Mutating a minibinder against a heme NO-binding domain

The target is a heme NO-binding domain-containing protein from a Bdellovibrionales bacterium.

Target sequence: MKGEIFNLFECFISESFGDETFESILDSAQPELSTQEPFIGPGTYPDQDFFSIVKAAINHTGLPLEKAAFLFGKYCFPHLGRKIPGYLNQFSHPKDFLLTLDKVIHVEVRKVFKNAEPPEFSYEDPGPNELIMIYRSKRKLYAFAEGLIQGVAEHFQTSITIQRTIIDMEEGQCIFHLKFGTSNEEDGV

Starting binder: SSLSKIERLAILFYLKFYLFFGGPDELSRAFEAGDVDATVKVMRKLGFSEETIEVVRDFLEENQ

Modelled complex:
Amino acid sequence: MKGEIFNLFECFISESFGDETFESILDSAQPELSTQEPFIGPGTYPDQDFFSIVKAAINHTGLPLEKAAFLFGKYCFPHLGRKIPGYLNQFSHPKDFLLTLDKVIHVEVRKVFKNAEPPEFSYEDPGPNELIMIYRSKRKLYAFAEGLIQGVAEHFQTSITIQRTIIDMEEGQCIFHLKFGTSNEEDGV
Amino acid sequence: SSLSKIERLAILFYLKFYLFFGGPDELSRAFEAGDVDATVKVMRKLGFSEETIEVVRDFLEENQ
Repeated sequence: MKGEIFNLFECFISESFGDETFESILDSAQPELSTQEPFIGPGTYPDQDFFSIVKAAINHTGLPLEKAAFLFGKYCFPHLGRKIPGYLNQFSHPKDFLLTLDKVIHVEVRKVFKNAEPPEFSYEDPGPNELIMIYRSKRKLYAFAEGLIQGVAEHFQTSITIQRTIIDMEEGQCIFHLKFGTSNEEDGV
Repeated sequence: SSLSKIERLAILFYLKFYLFFGGPDELSRAFEAGDVDATVKVMRKLGFSEETIEVVRDFLEENQ
């Protein structure tokens, strides 16, 4: 995990429960951590250290793991978007954003970068108000991915209903069936 | 130069996504520091296309 993920998780917990709560969580996780130094944004740290902190957070706050992962995914999306100002403003609807991103990933990055470690996405377009998103990740972070999608929905002010279907639990493969609602909640004649 | 403005922005967004979820520390450090020459050198070593590298170079130069 990148140090930036650890730092964003700290911000997420501190904004939701206060700074003292995160300090208590970190103290509780400390015996399981292999990292004894601060997490630095560009650095890479063991996934086990991150999951130990998340486990301690769940025990301390009472949030179920899936809920915490979902809320964290939703928290993360605007932080990703802020790094590239003006990109999201090129789109008026979340489906167009997602399809453009998929096109670029397939053409530019996957063609060159065959051993990519990020989660894998591909899309199928069954109709104007739907999108099928095929997700694969060894980390099996399904609720986090759903959170990211709801961050997209919030940005575009367009409801997205997500139905998850697990295809391969061992390979970490699932389908998200997205259904898009109305963007403005004005009269939808 | 064959890429639209939207496609160039999508490449930059994906690079941030890649770096966020586990890109190499050398690339993460160079990119976050705004070090154009170091970023280009690392991206070329990793096998990024020259077209993608040019998008990232232009972005870093515009934000100096």

All structures and outcomes here are computed, and none has been confirmed by experiment.

1. Is p.Lys5Arg with p.Leu9Ala, p.Ala10Ile and p.Phe48Thr a predicted upgrade over the parent sequence, the best binder so far? Binder Leu9 and Ala10 rest on target Tyr87 and reach Gln90 and Val104, respectively. Binder Phe48 grazes target Val112, and Lys5 has no steady partner. Prediction: No, it's a sideways move, and the parent stays. Ile10 packs against the target's Phe91, Phe97, Leu101 and Val104, and Thr48 against Val112, while Ala9 and Arg5 make only glancing contact. Hydrophobic gains at 10 may offset losses at 9.

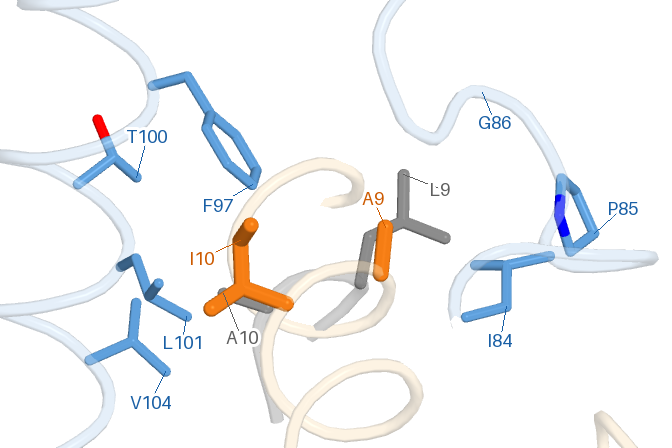
Binder p.Ala10Ile and p.Leu9Ala near target Ile84, Phe97, Leu101 and Val104, with old side chains gray, new ones orange and target residues blue. In every panel, a dashed line is a polar contact in that particular model; the discussion ignores those that don't recur across predictions.

2. Is the p.Tyr14Trp, p.Glu51Gln variant predicted to be a stronger binder? Binder Tyr14 lies against target Ile105, and binder Glu51 sits near the like-charged target Glu108. Prediction: No, it binds about as well, so the parent is kept. Trp14 extends to the target's Glu108 and Val112, and Gln51 has no steady contact. A larger ring and less repulsion bring no evident gain, which the contacts leave unexplained.

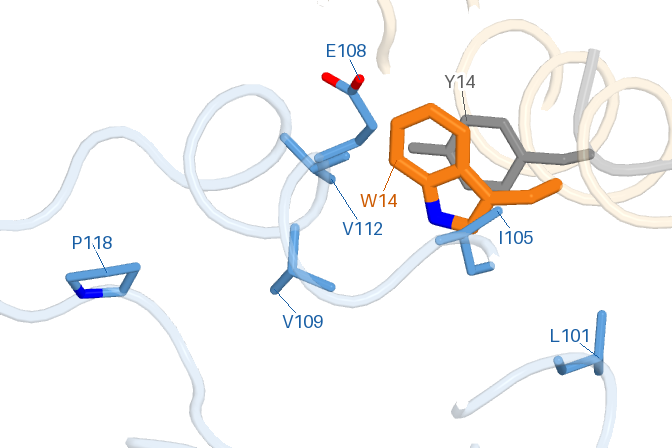
Binder p.Tyr14Trp beside target Ile105, Glu108 and Val112.

3. Following p.Leu3Asp, p.Leu12Met, p.Leu19Gly and p.Leu46Lys, how does predicted binding compare with the parent's? Binder Leu12 packs against target Ile84, Leu19 and Leu46 brush target Lys2 and Phe113, respectively, and Leu3 has no lasting contact. Prediction: It binds worse and is dropped. No reliable bound arrangement emerges, so there are no new contacts to read. Glycine may loosen the first helix, but no single mutation can be blamed.

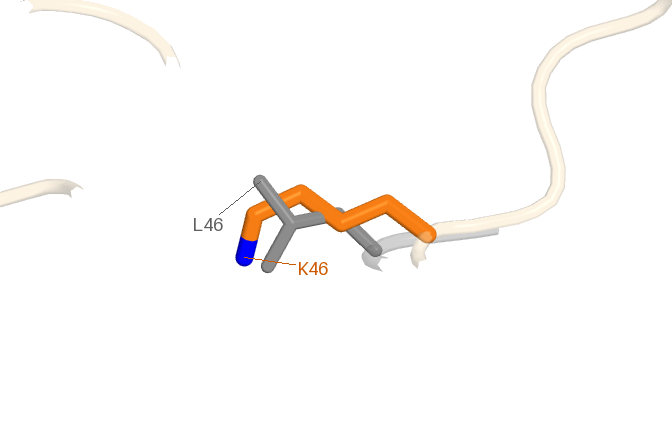
Binder p.Leu46Lys laid onto the parent's pose, with no target residue close enough to draw.

4. Going by predicted binding, would I regret ordering p.Ile6Ala with p.Phe13Ser, p.Phe21Trp and p.Glu51Gln? Binder Phe13 nestles among target Leu80, Gly81, Tyr87, Phe97 and Leu101. Binder Ile6 meets target Gln90, Phe21 meets target Phe144, and Glu51 is near target Glu108. Prediction: Probably; binding gets worse, and the parent stands. The variant cannot be placed with confidence. Small, polar serine would leave Phe13's hydrophobic pocket unfilled, making it a plausible suspect among the four.

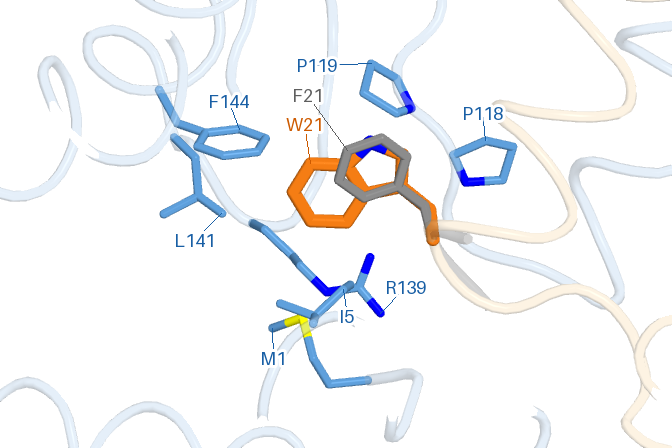
Binder p.Phe21Trp near target Ile5, Pro119, Arg139 and Phe144.

5. Relative to the parent, would p.Tyr18Ser with p.Phe21Ser be expected to raise or lower binding? These binder rings rest on target Pro118 and Phe144, respectively. Prediction: Neither; binding is likely unchanged, and the parent remains. Ser18 contacts target Phe113, Ser21 skims target Ala116, Pro119 and Arg139, and binder Phe17 gains target Leu80. Either that new packing compensates or the two rings contribute little in this background.

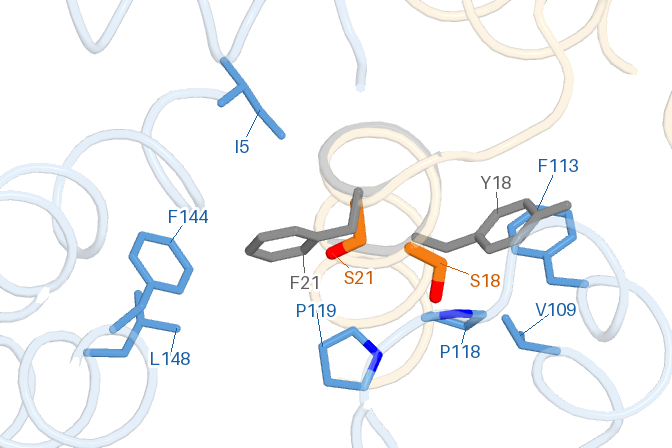
Binder p.Phe21Ser and p.Tyr18Ser near target Phe113, Pro118, Pro119 and Phe144.

6. What does p.Asn63Gln do to predicted affinity? Binder Asn63, near the end of the fourth helix, has no steady target contact. Prediction: It leaves it about the same, and the mutation is not kept. Gln63 finds no partner either, so lengthening this amide probably matters little.

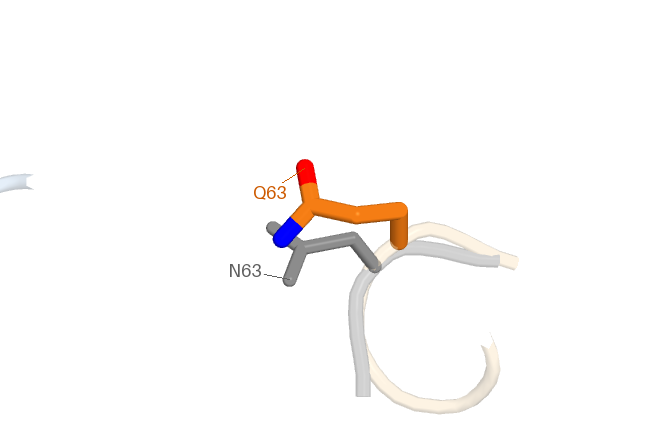
Binder p.Asn63Gln, with no target residue near enough to show.

7. Is p.Gly22Asp with p.Arg29Phe a predicted upgrade? Gly22, in a binder loop, grazes target Lys2, and Arg29, on the second helix, lies against target Pro42. Prediction: Yes, it's an upgrade, and it becomes the parent. Asp22 forms a salt bridge with target Arg139, while Phe29 covers the target loop at Ile40, Pro42 and Gly43. Both the charge pairing and a flat ring on a nonpolar patch could help; their shares are unknown.

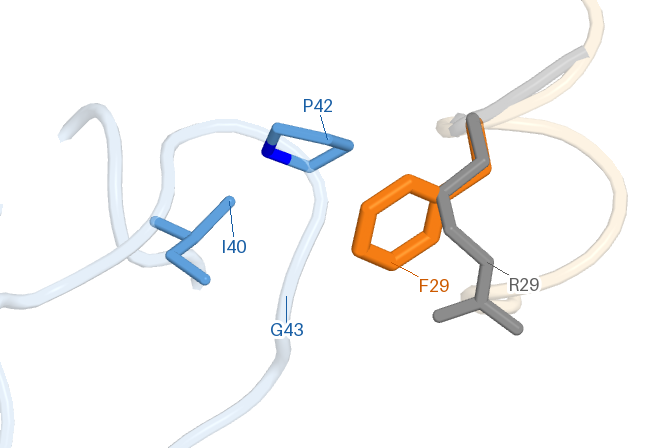
Binder p.Arg29Phe beside target Ile40, Pro42 and Gly43.

8. Is the p.Leu9Asn, p.Leu12Lys, p.Asp22Glu, p.Phe59Leu variant expected to bind more strongly? Binder Leu9 touches target Tyr87, Leu12 and Phe59 both contact target Ile84, and Asp22 pairs with target Arg139. Prediction: No, it's a weaker binder and is set aside. Glu22 keeps the salt bridge and Asn9 keeps its contact, but Lys12 only brushes target Ile84 and Leu59 loses it. Binder Ile6 also leaves target Gln90. Thinner hydrophobic cover around Ile84 is a likely cost.

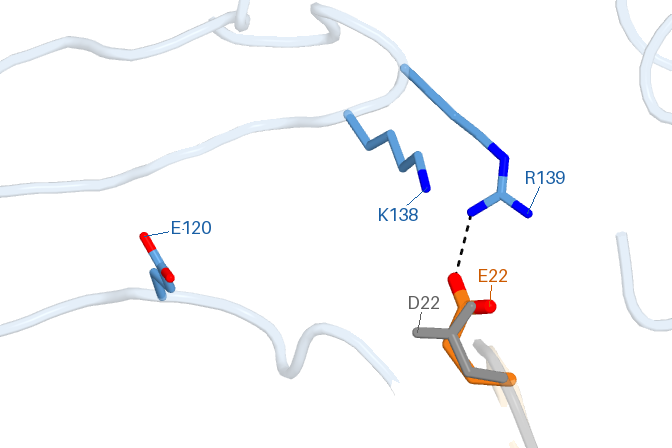
Binder p.Asp22Glu near target Glu120, Lys138 and Arg139.

9. Following p.Phe13Leu, p.Lys16Asp, p.Phe20Tyr and p.Phe21Ile, how does predicted binding compare? Binder Phe13 fills its pocket, and Lys16 lies against the like-charged target Lys83. Binder Phe20 contacts target Glu4, Ile5, Leu8, Cys76 and Leu80, and Phe21 contacts target Ile5 and Phe144. Prediction: It binds worse, so the parent holds. Leu13 loses target Leu80 and Gly81, Tyr20 touches only target Glu4 and Lys83, and Ile21 loses target Phe144. New hydrogen bonds, from Asp16 to the target's Gly81 backbone and from Ile21's backbone to target Lys2, apparently cannot repay the lost nonpolar packing.

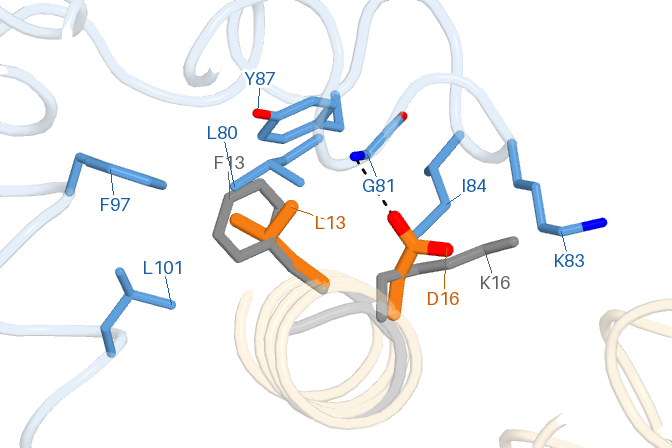
Binder p.Phe13Leu and p.Lys16Asp near target Leu80, Gly81, Lys83, Tyr87 and Phe97.

10. Judging by predicted binding, would I regret ordering p.Tyr14Arg with p.Phe20Leu? Binder Tyr14 now rests on target Ile105 and Val109, and Phe20 sits among target Glu4, Ile5, Leu8, Cys76 and Leu80. Prediction: No, it improves binding and is the new parent. Arg14 lies along target Ile105 and reaches Phe121, while Leu20 retains target Glu4, Ile5 and Leu80. Binder Ile6 and Ala10 gain target Thr100, and Phe13 trades target Gly81 for Ile84. Replacing the rings may let the first helix seat better, though neither mutation is tested alone.

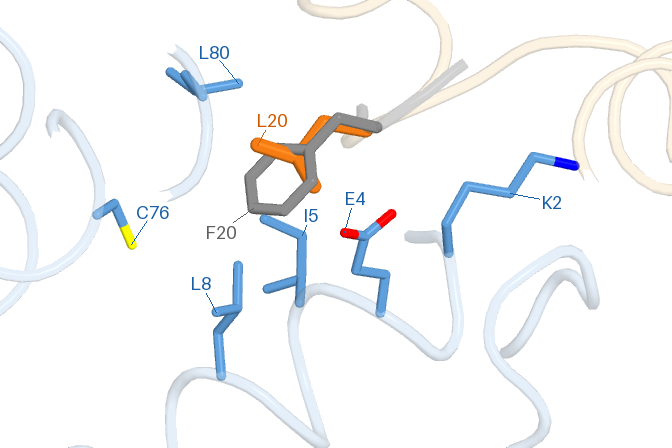
Binder p.Phe20Leu near target Glu4, Ile5, Leu8, Cys76 and Leu80.

11. Would p.Leu46His be expected to raise or lower binding? Leu46, on the binder's third helix, packs against target Val112. Prediction: Raise it, most likely, and His46 is carried forward. Histidine only grazes target Val112, but binder Leu19 now packs against target Phe113. The gain belongs to this one mutation and may be indirect, through a shift in neighboring side chains.

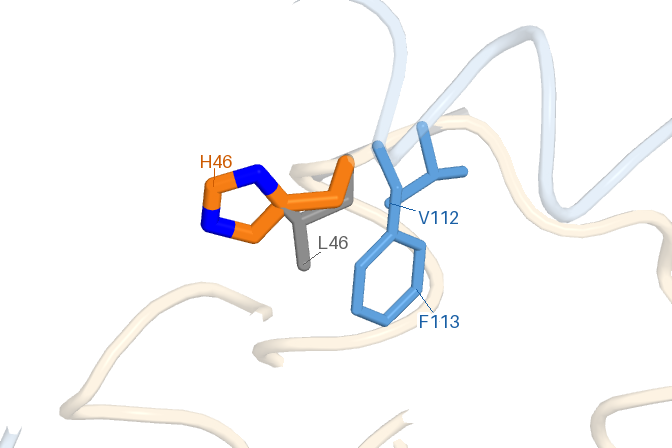
Binder p.Leu46His near target Val112 and Phe113.

12. What do p.Phe13Glu and p.Phe48Tyr do to predicted affinity? Binder Phe13 is enclosed by target Leu80, Ile84, Tyr87, Phe97 and Leu101, and Phe48, in a binder loop, leans on target Val112. Prediction: They lower it sharply and are discarded. No dependable pose is found. Burying a carboxylate in a hydrophobic pocket is probably costly, though Tyr48 may contribute too.

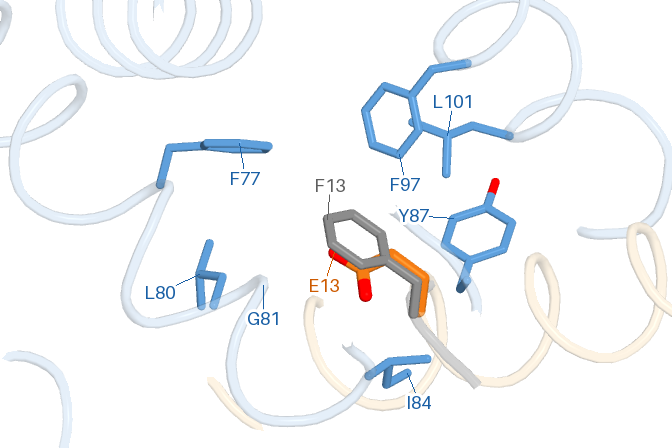
Binder p.Phe13Glu among target Leu80, Ile84, Tyr87, Phe97 and Leu101.

13. Is p.Glu7Gln with p.Leu9Met, p.Leu20Met and p.Glu32Asp a predicted upgrade? Binder Glu7 touches target Val104, and Leu9 touches target Ile84, Tyr87 and Gln90. Binder Leu20 contacts target Glu4 and Ile5, with a backbone hydrogen bond to Lys2, while Glu32 rests on target Pro42 near the like-charged Glu4. Prediction: Yes, it's an upgrade and takes over as parent. Met9 packs against target Ile84, Gly86 and Tyr87, and Met20 against target Ile5, Leu80 and Lys83. Gln7 has no steady partner, and the shorter Asp32 keeps target Pro42 without crowding Glu4. Flexible hydrophobic side chains and reduced repulsion could both help.

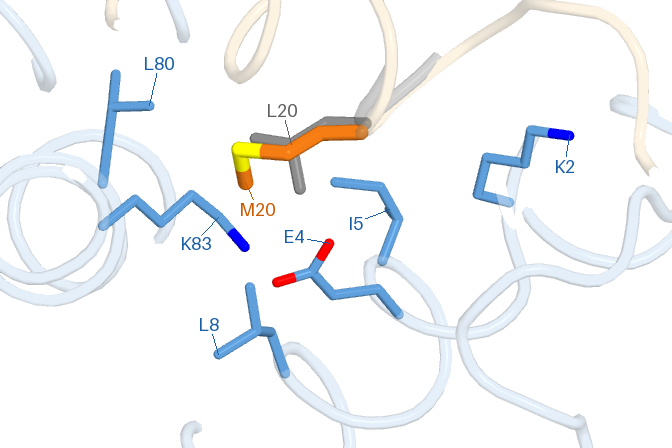
Binder p.Leu20Met near target Glu4, Ile5, Leu80 and Lys83.

14. Is the p.Gly23Gln, p.Thr52Arg variant predicted to bind more strongly? Binder Gly23 hydrogen-bonds through its backbone to target Lys2, and Thr52, on the fourth helix, packs against and hydrogen-bonds to target Glu108. Prediction: No, it's a far weaker binder, and the parent is retained. Its position on the target is uncertain. The loop may need glycine's flexibility, or arginine may be too bulky despite its complementary charge.

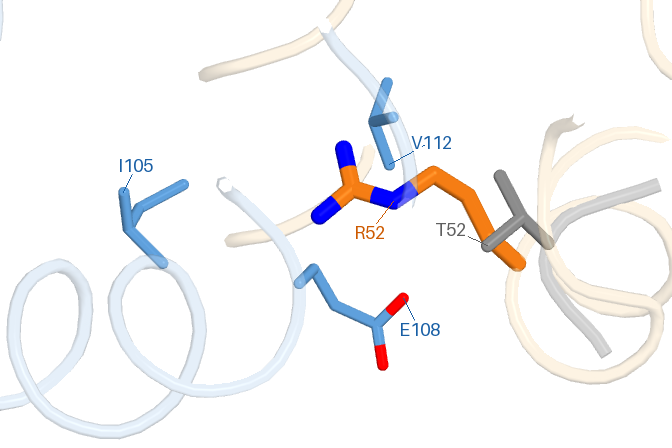
Binder p.Thr52Arg near target Ile105, Glu108 and Val112.

15. Following p.Leu27Tyr, how does predicted binding compare with the parent's? Leu27, on the binder's second helix, has no steady target contact. Prediction: It binds worse, so Leu27 stays. Tyr27 has no partner either, yet binder Met20 loses target Lys83, Asp25 loses its hydrogen bond to the target's Thr44 backbone, and Lys16 nears the like charge of target Lys83. The larger ring may disturb the binder's own packing and so shift the interface.

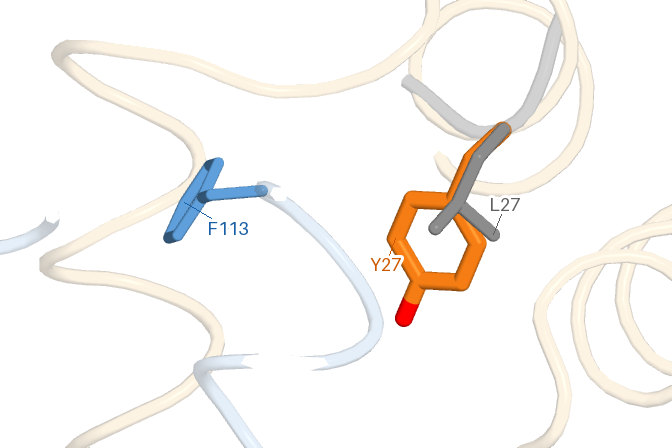
Binder p.Leu27Tyr near target Phe113.

16. On predicted binding, would I regret ordering p.Phe13Leu with p.Lys16Trp, p.Tyr18Thr and p.Phe48Tyr? Binder Phe13 occupies its pocket, Lys16 touches target Lys83, and Phe48 touches target Glu108 and Val112. Binder Tyr18 now packs against target Val109, Pro118 and Pro119 and hydrogen-bonds to the Pro119 backbone. Prediction: Probably; binding gets much worse, and the parent stays. Trp16 keeps target Lys83, but Leu13 loses target Leu101, Tyr48 loses Glu108, and Thr18 merely skims Phe113 and Pro118. Binder Ile6, Met20 and Phe59 also shed contacts. The damage is probably cumulative. Serine was tolerated at 18 in variant 5, when Tyr18 was less engaged, so threonine's share is unclear.

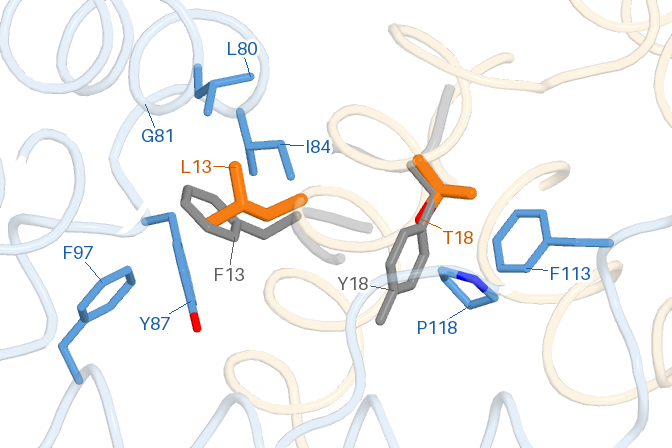
Binder p.Phe13Leu and p.Tyr18Thr near target Leu80, Tyr87, Phe97, Phe113 and Pro118.

The best design overall is variant 13, which has a confidently modelled interface and is predicted to bind far better than the start. It carries p.Glu7Gln, p.Leu9Met, p.Tyr14Arg, p.Phe20Met, p.Gly22Asp, p.Arg29Phe, p.Glu32Asp and p.Leu46His.

Final binder: SSLSKIQRMAILFRLKFYLMFDGPDELSFAFDAGDVDATVKVMRKHGFSEETIEVVRDFLEENQ

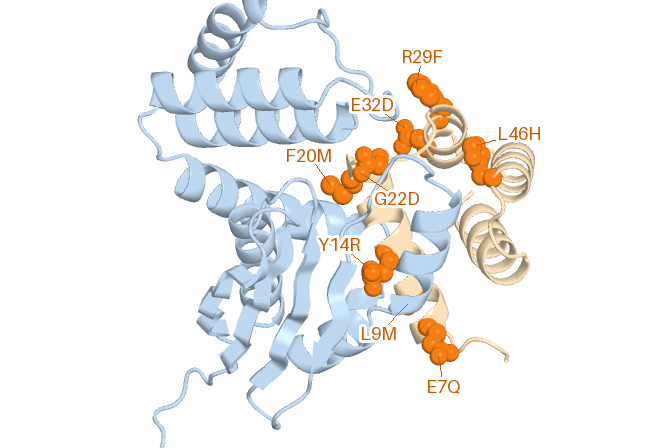
The whole final complex, with the target pale blue, the binder pale orange and side chains that differ from the start as orange spheres.

What does this target want from a binder? The predictions favor a largely hydrophobic first helix, with Phe13 in the target pocket of Leu80, Ile84, Tyr87, Phe97 and Leu101. Every variant replacing Phe13 fares worse, though each carries other mutations. Binder Met9, Leu12 and Phe59 supply nonpolar cover for target Ile84, and leucine or methionine at binder position 20 suits target Ile5 and Leu80. Binder Arg14 lies along target Ile105 and, in the final design, hydrogen-bonds to His106, while Tyr18 covers target Pro118 and Pro119.

Beyond that helix, the predictions favor an acid at binder position 22 for target Arg139, a ring at 29 over target Pro42, and histidine at 46. They also support keeping binder Gly23 and Asp25 against target Lys2, and Thr52 against target Glu108. They disfavor smaller or charged residues at 13, stripping the cover from target Ile84, and tyrosine at 27. Tyrosine at 20 or 48 and arginine at 52 also look risky, although each appears only alongside other mutations.